Student: The site on this bacterial cupin features a loop aspartate held between two positive side chains of an antibody Fv.

The target sequence is: MIHRAKDLKCEIREKMRGGNGKVKIEHFWEAGKDLKAKTRLCAKLTLEPGDSIGFHTHDNEEEVYIITRGEAEAEDNGKTEKLFPGDTILTGGGAGHSIKSVGKEPLEVIAVIHCYQ

The starting Fv is: VH: EVQLVQSGAEVKKPGSSVKVSCKASGYDFNVERYSWVRQAPGQGLEWMGEIRPEYGRTYYAQKFQGRVTITADESTSTAYMELSSLRSEDTAVYYCARGEYGDSYLIYWGQGTLVTVSS VL: NFMLTQPHSVSESPGKTVTISCTRSSGDIGRTPVQWYQQRPGSAPTTVIYRGNKRPSGVPDRFSGSIDSSSNSASLTISGLKTEDEADYYCQSKDGILGVRVFGGGTKLTVL

This is the structural model for those sequences.
Amino acid sequence: MIHRAKDLKCEIREKMRGGNGKVKIEHFWEAGKDLKAKTRLCAKLTLEPGDSIGFHTHDNEEEVYIITRGEAEAEDNGKTEKLFPGDTILTGGGAGHSIKSVGKEPLEVIAVIHCYQ
Amino acid sequence: EVQLVQSGAEVKKPGSSVKVSCKASGYDFNVERYSWVRQAPGQGLEWMGEIRPEYGRTYYAQKFQGRVTITADESTSTAYMELSSLRSEDTAVYYCARGEYGDSYLIYWGQGTLVTVSS
Amino acid sequence: NFMLTQPHSVSESPGKTVTISCTRSSGDIGRTPVQWYQQRPGSAPTTVIYRGNKRPSGVPDRFSGSIDSSSNSASLTISGLKTEDEADYYCQSKDGILGVRVFGGGTKLTVL
């Protein structure tokens, strides 16, 4: 199946996980509808400068962030780092993370969540 | 400020069920985690289970699997815990507790609900 | 599938420092966030430490938390001990694979 970028399901979440501002979520494929595997998120996230996703944990699952544009400041299990395009984060098994757009351009992140059995 | 207000004390017979309510006020109900924790007289805290209404996900302690059902009603901002097949050792204060913004910690605690199971 | 072991009781004089340990029997205690709860007699618990070493608003800075990976334990330290600190203290960790919370057995702090 091929899904065109202009046809992606889009949603906006405000103060996501107690963060600042908005997160635009463009679903490459919808979990439970298109995706048959235990993937509950497969999307592009866009955060304008200064916007963030607050700290939260991933229980019975893991999340991959792939930075594709802009600059991020991320906390992963108590460690805070700056991230650039090509950098990745894996958080799961009860660990937590947060991410903030800190550059002048929007932060773009590919996010995938795999649920455990 | 967030408040968690629980239903009143109950006296139950062995073999029956109890359903305790926990009404949250003032905040976005469906994005938070709601845990149920009980405490028998003179004993420590015992986690029973947890619901996250936004995702419809529920987690139960193995000890209570099959006897406990945790639900939520988003329209009334109320979480529920139902414990079936009650025994005298289920006599305890039952607390609801809530995290903040998906954090793994519990910040807000209800006042507690005493459930007495006696013949 | 793990236990958190706390001393059953500790006591110390006002103005002194007490440390309450919380040892995890299996799995890395540093892998998931650790909380500490205070419960005064007849009251609901309150959170005094979250995410290992952070204090909620309104908790005095004489309360502190730490993680020791070598002993696989968490610690709650209360300095400048006051009579109102007399309470039961519980640590809490998580099996993040199963999404299950585990409480320690609790420690009764007496301030003499």
């Amino acid at each position: 199946m091929i899904h065109r970028a202009k046809d992606l399901k889009c949603e906006i979440r405000e103060k996501m996980r107690g963060g600042n501002g908005k997160v635009k979520i463009e679903h490459f494929w919808e979990a439970g509808k298109d995706l048959k595997a235990k993937t509950r998120l497969c999307a592009k996230l866009t955060l304008e400068p200064g916007d963030s996703i607050g700290f939260h944990t991933h229980d019975n699952e893991e999340e991959v962030y792939i930075i594709t544009r802009g600059e991020a400041e991320a906390e992963d299990n108590g460690k805070t780092e700056k991230l650039f395009p090509g950098d990745t984060i894996l958080t799961g098994g009860g660990a937590g993370h947060s991410i903030k757009s800190v550059g002048k351009e929007p932060l773009e992140v590919i996010a995938v969540i795999h649920c455990y059995q | 400020e967030v408040q968690l207000v629980q239903s009143g004390a109950e006296v139950k017979k062995p073999g029956s069920s109890v359903k305790v309510s926990c009404k949250a006020s003032g905040y976005d109900f469906n994005v938070e985690r709601y845990s149920w924790v009980r405490q028998a007289p003179g004993q420590g805290l015992e986690w029973m289970g947890e619901i996250r209404p936004e995702y419809g996900r529920t987690y139960y302690a193995q000890k209570f699997q099959g006897r406990v059902t945790i639900t939520a009603d988003e329209s009334t901002s109320t979480a529920y815990m139902e414990l079936s097949s009650l025994r005298s050792e289920d006599t305890a204060v039952y607390y609801c507790a809530r995290g903040e913004y998906g954090d793994s910690y519990l910040i807000y605690w209800g006042q507690g609900t005493l459930v007495t199971v006696s013949s | 599938n793990f236990m958190l072991t706390q001393p059953h009781s500790v006591s110390e004089s006002p103005g002194k420092t007490v440390t309450i340990s919380c040892t995890r029997s299996s799995g890395d205690i540093g892998r998931t966030p650790v909380q500490w709860y205070q419960q005064r007699p007849g009251s609901a618990p309150t959170t005094v430490i979250y995410r290992g070493n952070k204090r909620p608003s309104g908790v005095p800075d004489r309360f502190s938390g730490s993680i020791d990976s070598s002993s696989n334990s968490a610690s709650l330290t209360i300095s400048g001990l006051k009579t109102e600190d007399e309470a039961d203290y519980y640590c809490q960790s998580k099996d993040g694979i199963l999404g299950v919370r585990v409480f320690g057995g609790g420690t009764k702090l007496t301030v003499l």

How should I read the variants?

Tutor: Every structure and every effect on binding here is computed, not measured. Numbering runs sequentially along each chain, without an antibody scheme. Residues marked heavy or light are the antibody's, and the rest are the target's.

Student: Can the heavy Tyr101→Asn variant out-bind the starting design?

Tutor: No, it is predicted to tie. In CDR-H3, tyrosine and asparagine both rest against target Arg17 and Gly18, so the ring seems dispensable. The starting design stays.

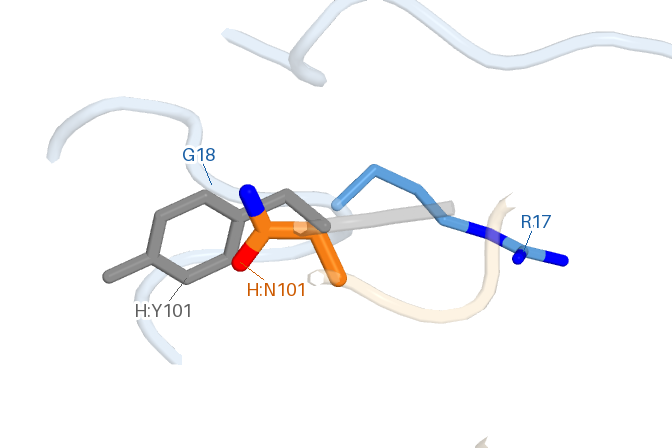
Heavy Tyr101→Asn is shown with target Arg17 and Gly18, the old side chain in gray, the new in orange and target residues in blue. Dashes in these pictures mark polar contacts in a single prediction; the text follows the consensus of the predictions, so the two can differ.

Student: With light Arg51→Gln, would you call the result a stronger or weaker binder?

Tutor: Weaker, by prediction. This CDR-L2 arginine lies against target Phe55 and forms a salt bridge with Glu75. Neutral glutamine cannot supply that charge pairing, which may explain the drop, but its own placement is too uncertain to describe.

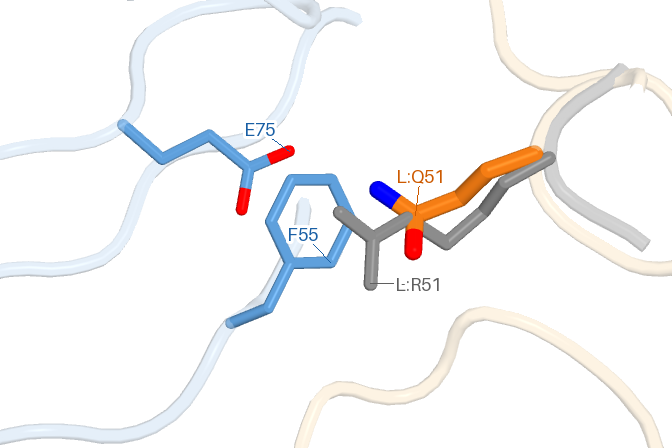
Light Arg51→Gln is shown with target Phe55 and Glu75.

Student: In which direction does heavy Arg57→Glu push binding?

Tutor: Downward, in the model. Although close to the positive target Arg40, this CDR-H2 arginine pairs with Glu61 and hydrogen-bonds to the Asp59 backbone. Glutamate finds no lasting contact, perhaps because that acidic stretch repels it. Light Ile97 also loses its backbone hydrogen bond to target Asn60.

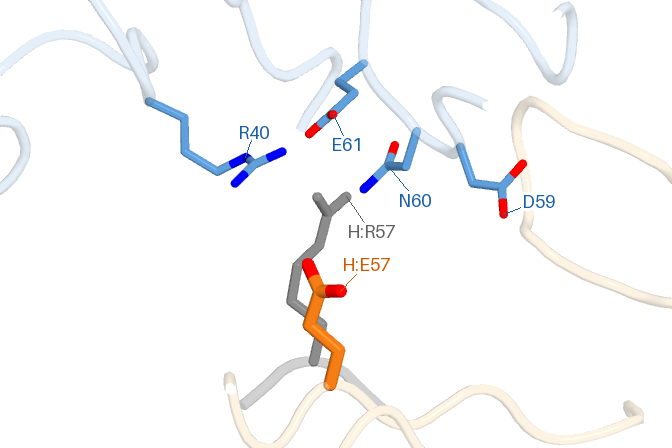
Heavy Arg57→Glu is shown with target Arg40, Asp59, Asn60 and Glu61.

Student: Is binding impaired by heavy Tyr59→Arg?

Tutor: No, predicted binding is preserved. Either CDR-H2 side chain leans on target Asn60. Arginine adds a hydrogen bond to Gln117, and others appear elsewhere, yet they bring no clear gain, so tyrosine stays.

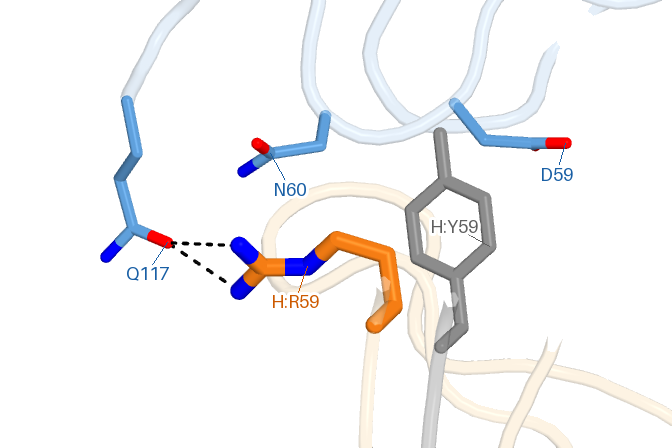
Heavy Tyr59→Arg is shown with target Asp59, Asn60 and Gln117.

Student: Tell me whether heavy Tyr101→Asp improves affinity for the target.

Tutor: No, computed affinity drops. Where tyrosine covers target Arg17 and Gly18, aspartate only grazes Arg17. Since the similarly sized asparagine is tolerated, charge is the likely trouble: a carboxylate is costly to strip of water, and no salt bridge forms here to repay that.

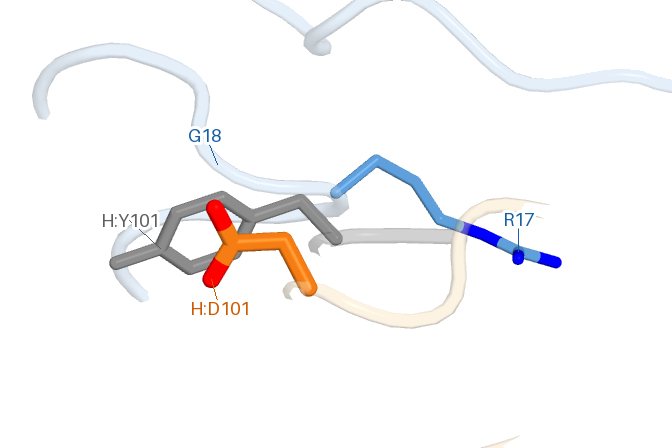
Heavy Tyr101→Asp is shown with target Arg17 and Gly18.

Student: Can a variant combining heavy Tyr101→Asn and light Lys94→Val out-bind the starting design?

Tutor: Yes, it is predicted to, and both substitutions carry forward. Asparagine keeps the contact with target Arg17 and Gly18. In CDR-L3, valine still touches target Asp59 but gives up lysine's salt bridge to it. Heavy Arg57 leaves target Arg40 and Glu61 for the Gln117 backbone, heavy Asp103 gains a hydrogen bond to target Thr57, and a backbone bond to target Asn60 passes from light Ile97 to light Leu98.

Asparagine alone ties, so valine probably contributes, perhaps by letting the loops resettle. Whether it would help without the asparagine is unknown.

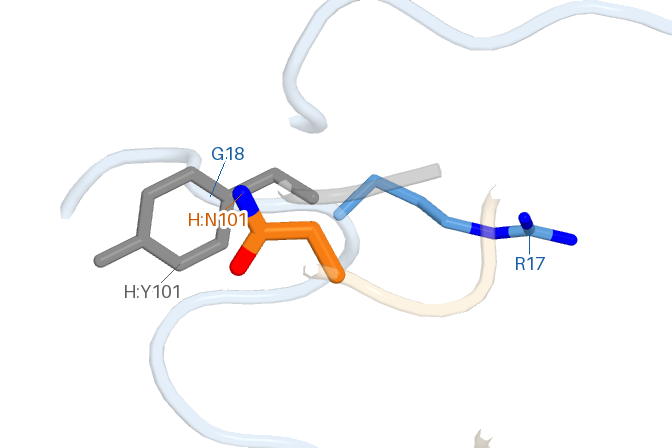
Heavy Tyr101→Asn is shown with target Arg17 and Gly18.

Student: Would light Arg51→Ile make the best design so far a stronger or weaker binder?

Tutor: Weaker, in the prediction. Both side chains meet target Phe55, and arginine has no Glu75 salt bridge to lose in this background. The cost may be indirect: heavy Arg52 loses a salt bridge with target Asp59 and sits near the like charges of Arg17 and Arg40.

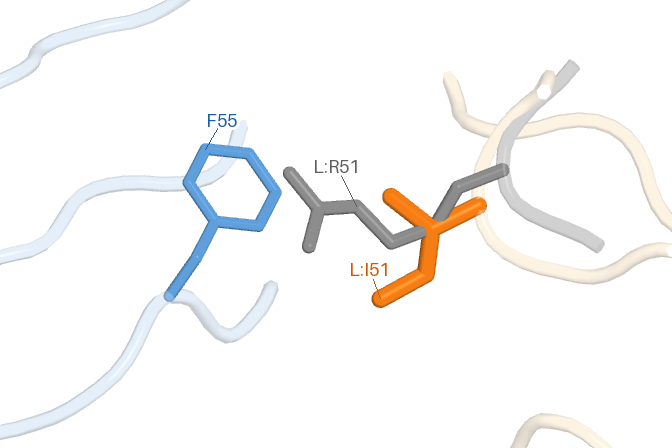
Light Arg51→Ile is shown with target Phe55.

Student: In which direction do heavy Glu54→Trp and heavy Arg57→Leu together push binding?

Tutor: Steeply downward, as modelled. Beforehand, the glutamate pairs with target Arg13, while the arginine lies against Cys115 and bonds to the Gln117 backbone. Neither replacement can be placed reliably. Losing those polar CDR-H2 contacts is a plausible cause, but the blame cannot be assigned to either substitution alone.

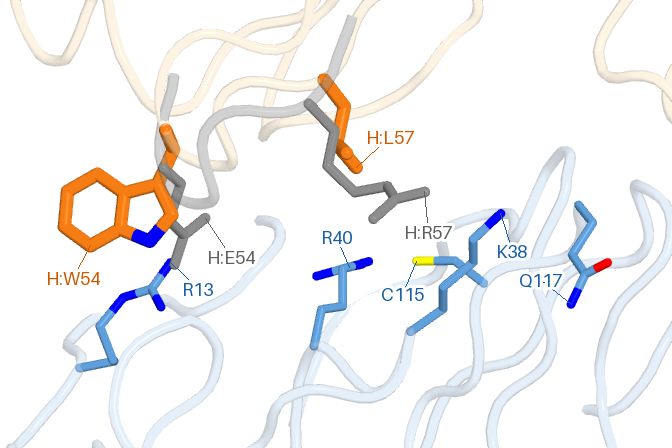
Heavy Glu54→Trp and Arg57→Leu are shown with target Arg13, Lys38, Arg40, Cys115 and Gln117.

Student: Is binding impaired by heavy Asn101→Gly?

Tutor: Yes, predicted binding is impaired. Asparagine sits against target Arg17 and Gly18, whereas glycine merely brushes Arg17 and His56. Heavy Gly102 loses its backbone bond to target Arg17, and heavy Arg52 and light Val94 lose contacts with target Asp59. New hydrogen bonds elsewhere do not compensate. Without a side chain here, the loop may be too flexible.

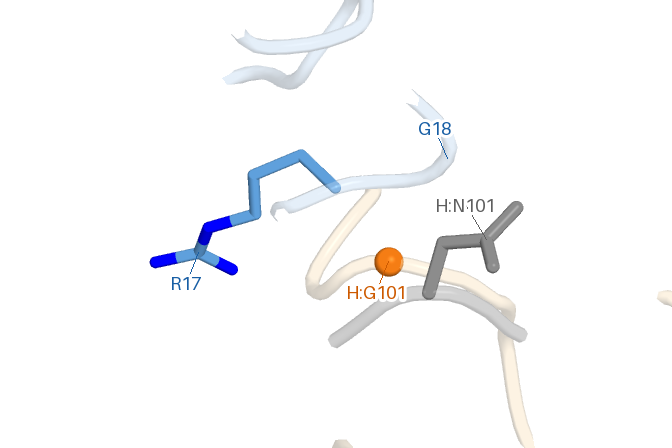
Heavy Asn101→Gly is shown with target Arg17 and Gly18.

Student: Does heavy Val31→Tyr improve affinity?

Tutor: Yes, computed affinity improves, and tyrosine is kept. This CDR-H1 valine has no consistent contact with the target, but tyrosine reaches Arg13. Aromatic rings sit well against arginine, so that added contact probably explains the gain.

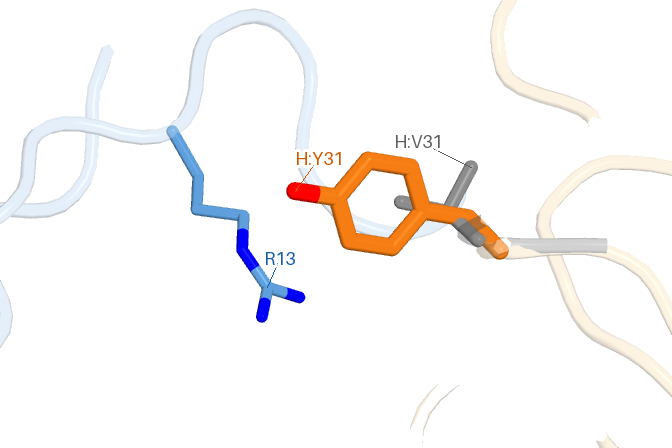
Heavy Val31→Tyr is shown with target Arg13.

Student: Can the heavy Tyr55→Arg variant out-bind the best design so far?

Tutor: No, it is predicted to fall far short. Both CDR-H2 side chains lie against target Arg40, and arginine even bonds to its backbone. However, heavy Arg52 also ends up near target Arg40 and loses its salt bridge with Asp59. Crowded positive charge likely outweighs the new bond.

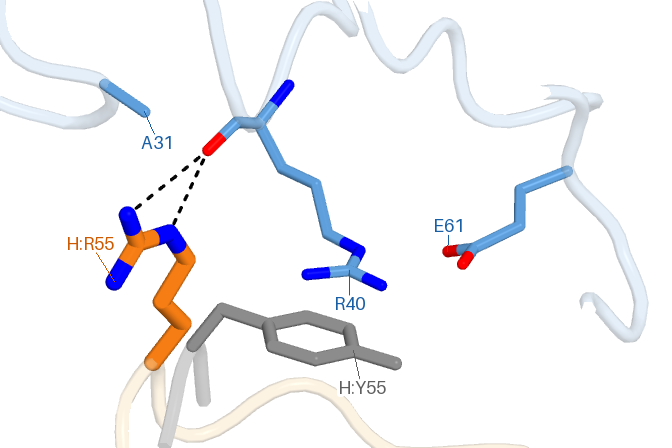
Heavy Tyr55→Arg is shown with target Ala31, Arg40 and Glu61.

Student: With light Leu98→Thr, is the binder stronger or weaker?

Tutor: Neither; it is expected to be comparable. This CDR-L3 leucine bonds to target Asn60 through its backbone, while threonine only skims Asn60 and Gln117. Heavy Tyr59 also slips off target Asn60, so these contacts appear expendable. Leucine stays.

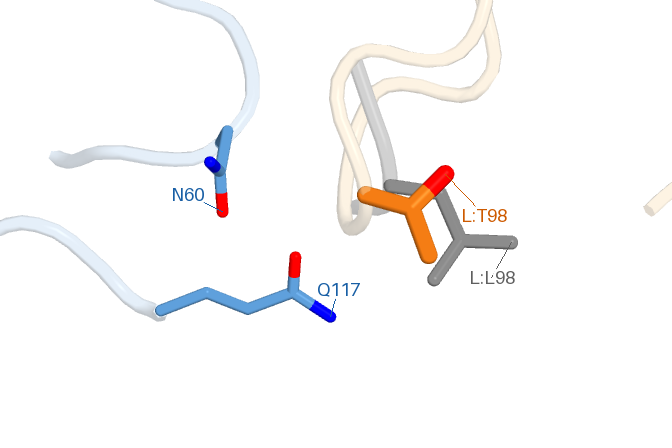
Light Leu98→Thr is shown with target Asn60 and Gln117.

Student: Which way does heavy Tyr55→Ala push binding?

Tutor: Nowhere; modelled binding stays put, and tyrosine is retained. Alanine still touches target Arg40. That suggests arginine's penalty at this position comes from what it introduces, probably charge, more than from the missing ring.

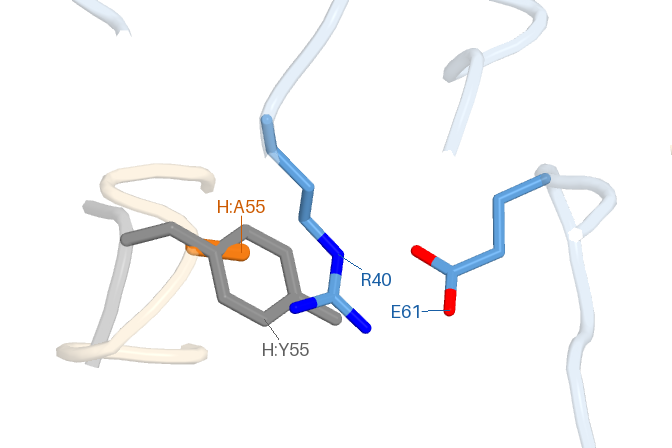
Heavy Tyr55→Ala is shown with target Arg40 and Glu61.

Student: Is binding impaired by heavy Ile107→Ala?

Tutor: Not at all; predicted binding is enhanced, and alanine is kept. Neither residue makes a stable target contact, so direct contacts cannot explain it. A smaller side chain may let CDR-H3 settle differently. Hydrogen bonds form from the heavy Tyr31 backbone to target Arg17, heavy Arg33 to target Thr57, and heavy Tyr55 to target Arg40. Others, from heavy Gly102, heavy Asp103 and light Leu98, are lost.

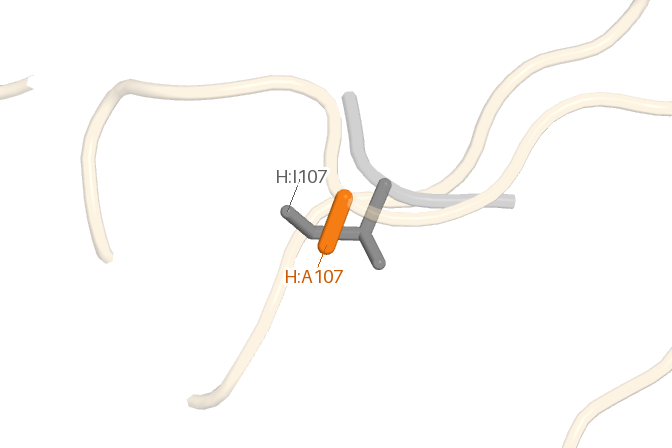
Heavy Ile107→Ala is shown, with no target residue near enough to draw.

Student: Which design comes out best overall?

Tutor: The one carrying heavy Val31→Tyr, Tyr101→Asn and Ile107→Ala with light Lys94→Val. It is predicted to bind far better than the start, and its interface is modelled with confidence.

Its sequence is: VH: EVQLVQSGAEVKKPGSSVKVSCKASGYDFNYERYSWVRQAPGQGLEWMGEIRPEYGRTYYAQKFQGRVTITADESTSTAYMELSSLRSEDTAVYYCARGENGDSYLAYWGQGTLVTVSS VL: NFMLTQPHSVSESPGKTVTISCTRSSGDIGRTPVQWYQQRPGSAPTTVIYRGNKRPSGVPDRFSGSIDSSSNSASLTISGLKTEDEADYYCQSVDGILGVRVFGGGTKLTVL

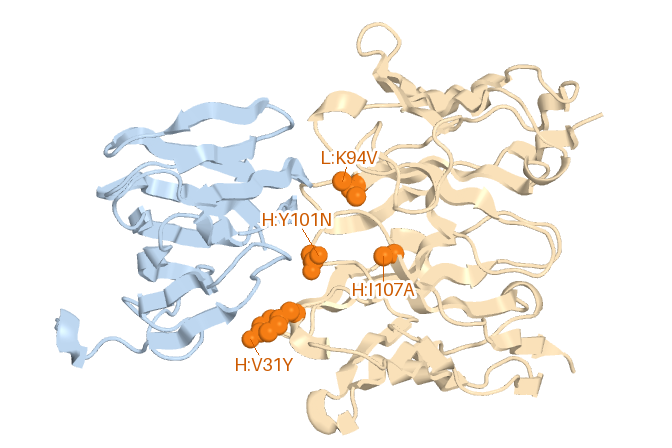
The whole final complex is shown with the target pale blue, the binder pale orange and the side chains that differ from the start as orange spheres.

Student: What does this target want from a binder?

Tutor: The predictions favor matching charge patch by patch. In the best design, heavy Arg33 and Arg52 pair with target Asp59, though neither is varied here. Light Arg51 meets target Phe55 and Glu75, and outperforms glutamine and isoleucine. Heavy Arg57 reaches target Asn60, Cys115 and Gln117. Target Arg13 takes an acid at heavy 54 and an aromatic ring at heavy 31.

They also favor a neutral side chain at heavy 101 large enough to meet target Arg17 and Gly18, alanine over isoleucine at heavy 107, and valine at light 94, at least alongside heavy Asn101. They argue against arginine at heavy 55, glutamate at heavy 57, aspartate or glycine at heavy 101, and hydrophobic replacements at heavy 54 and 57 together.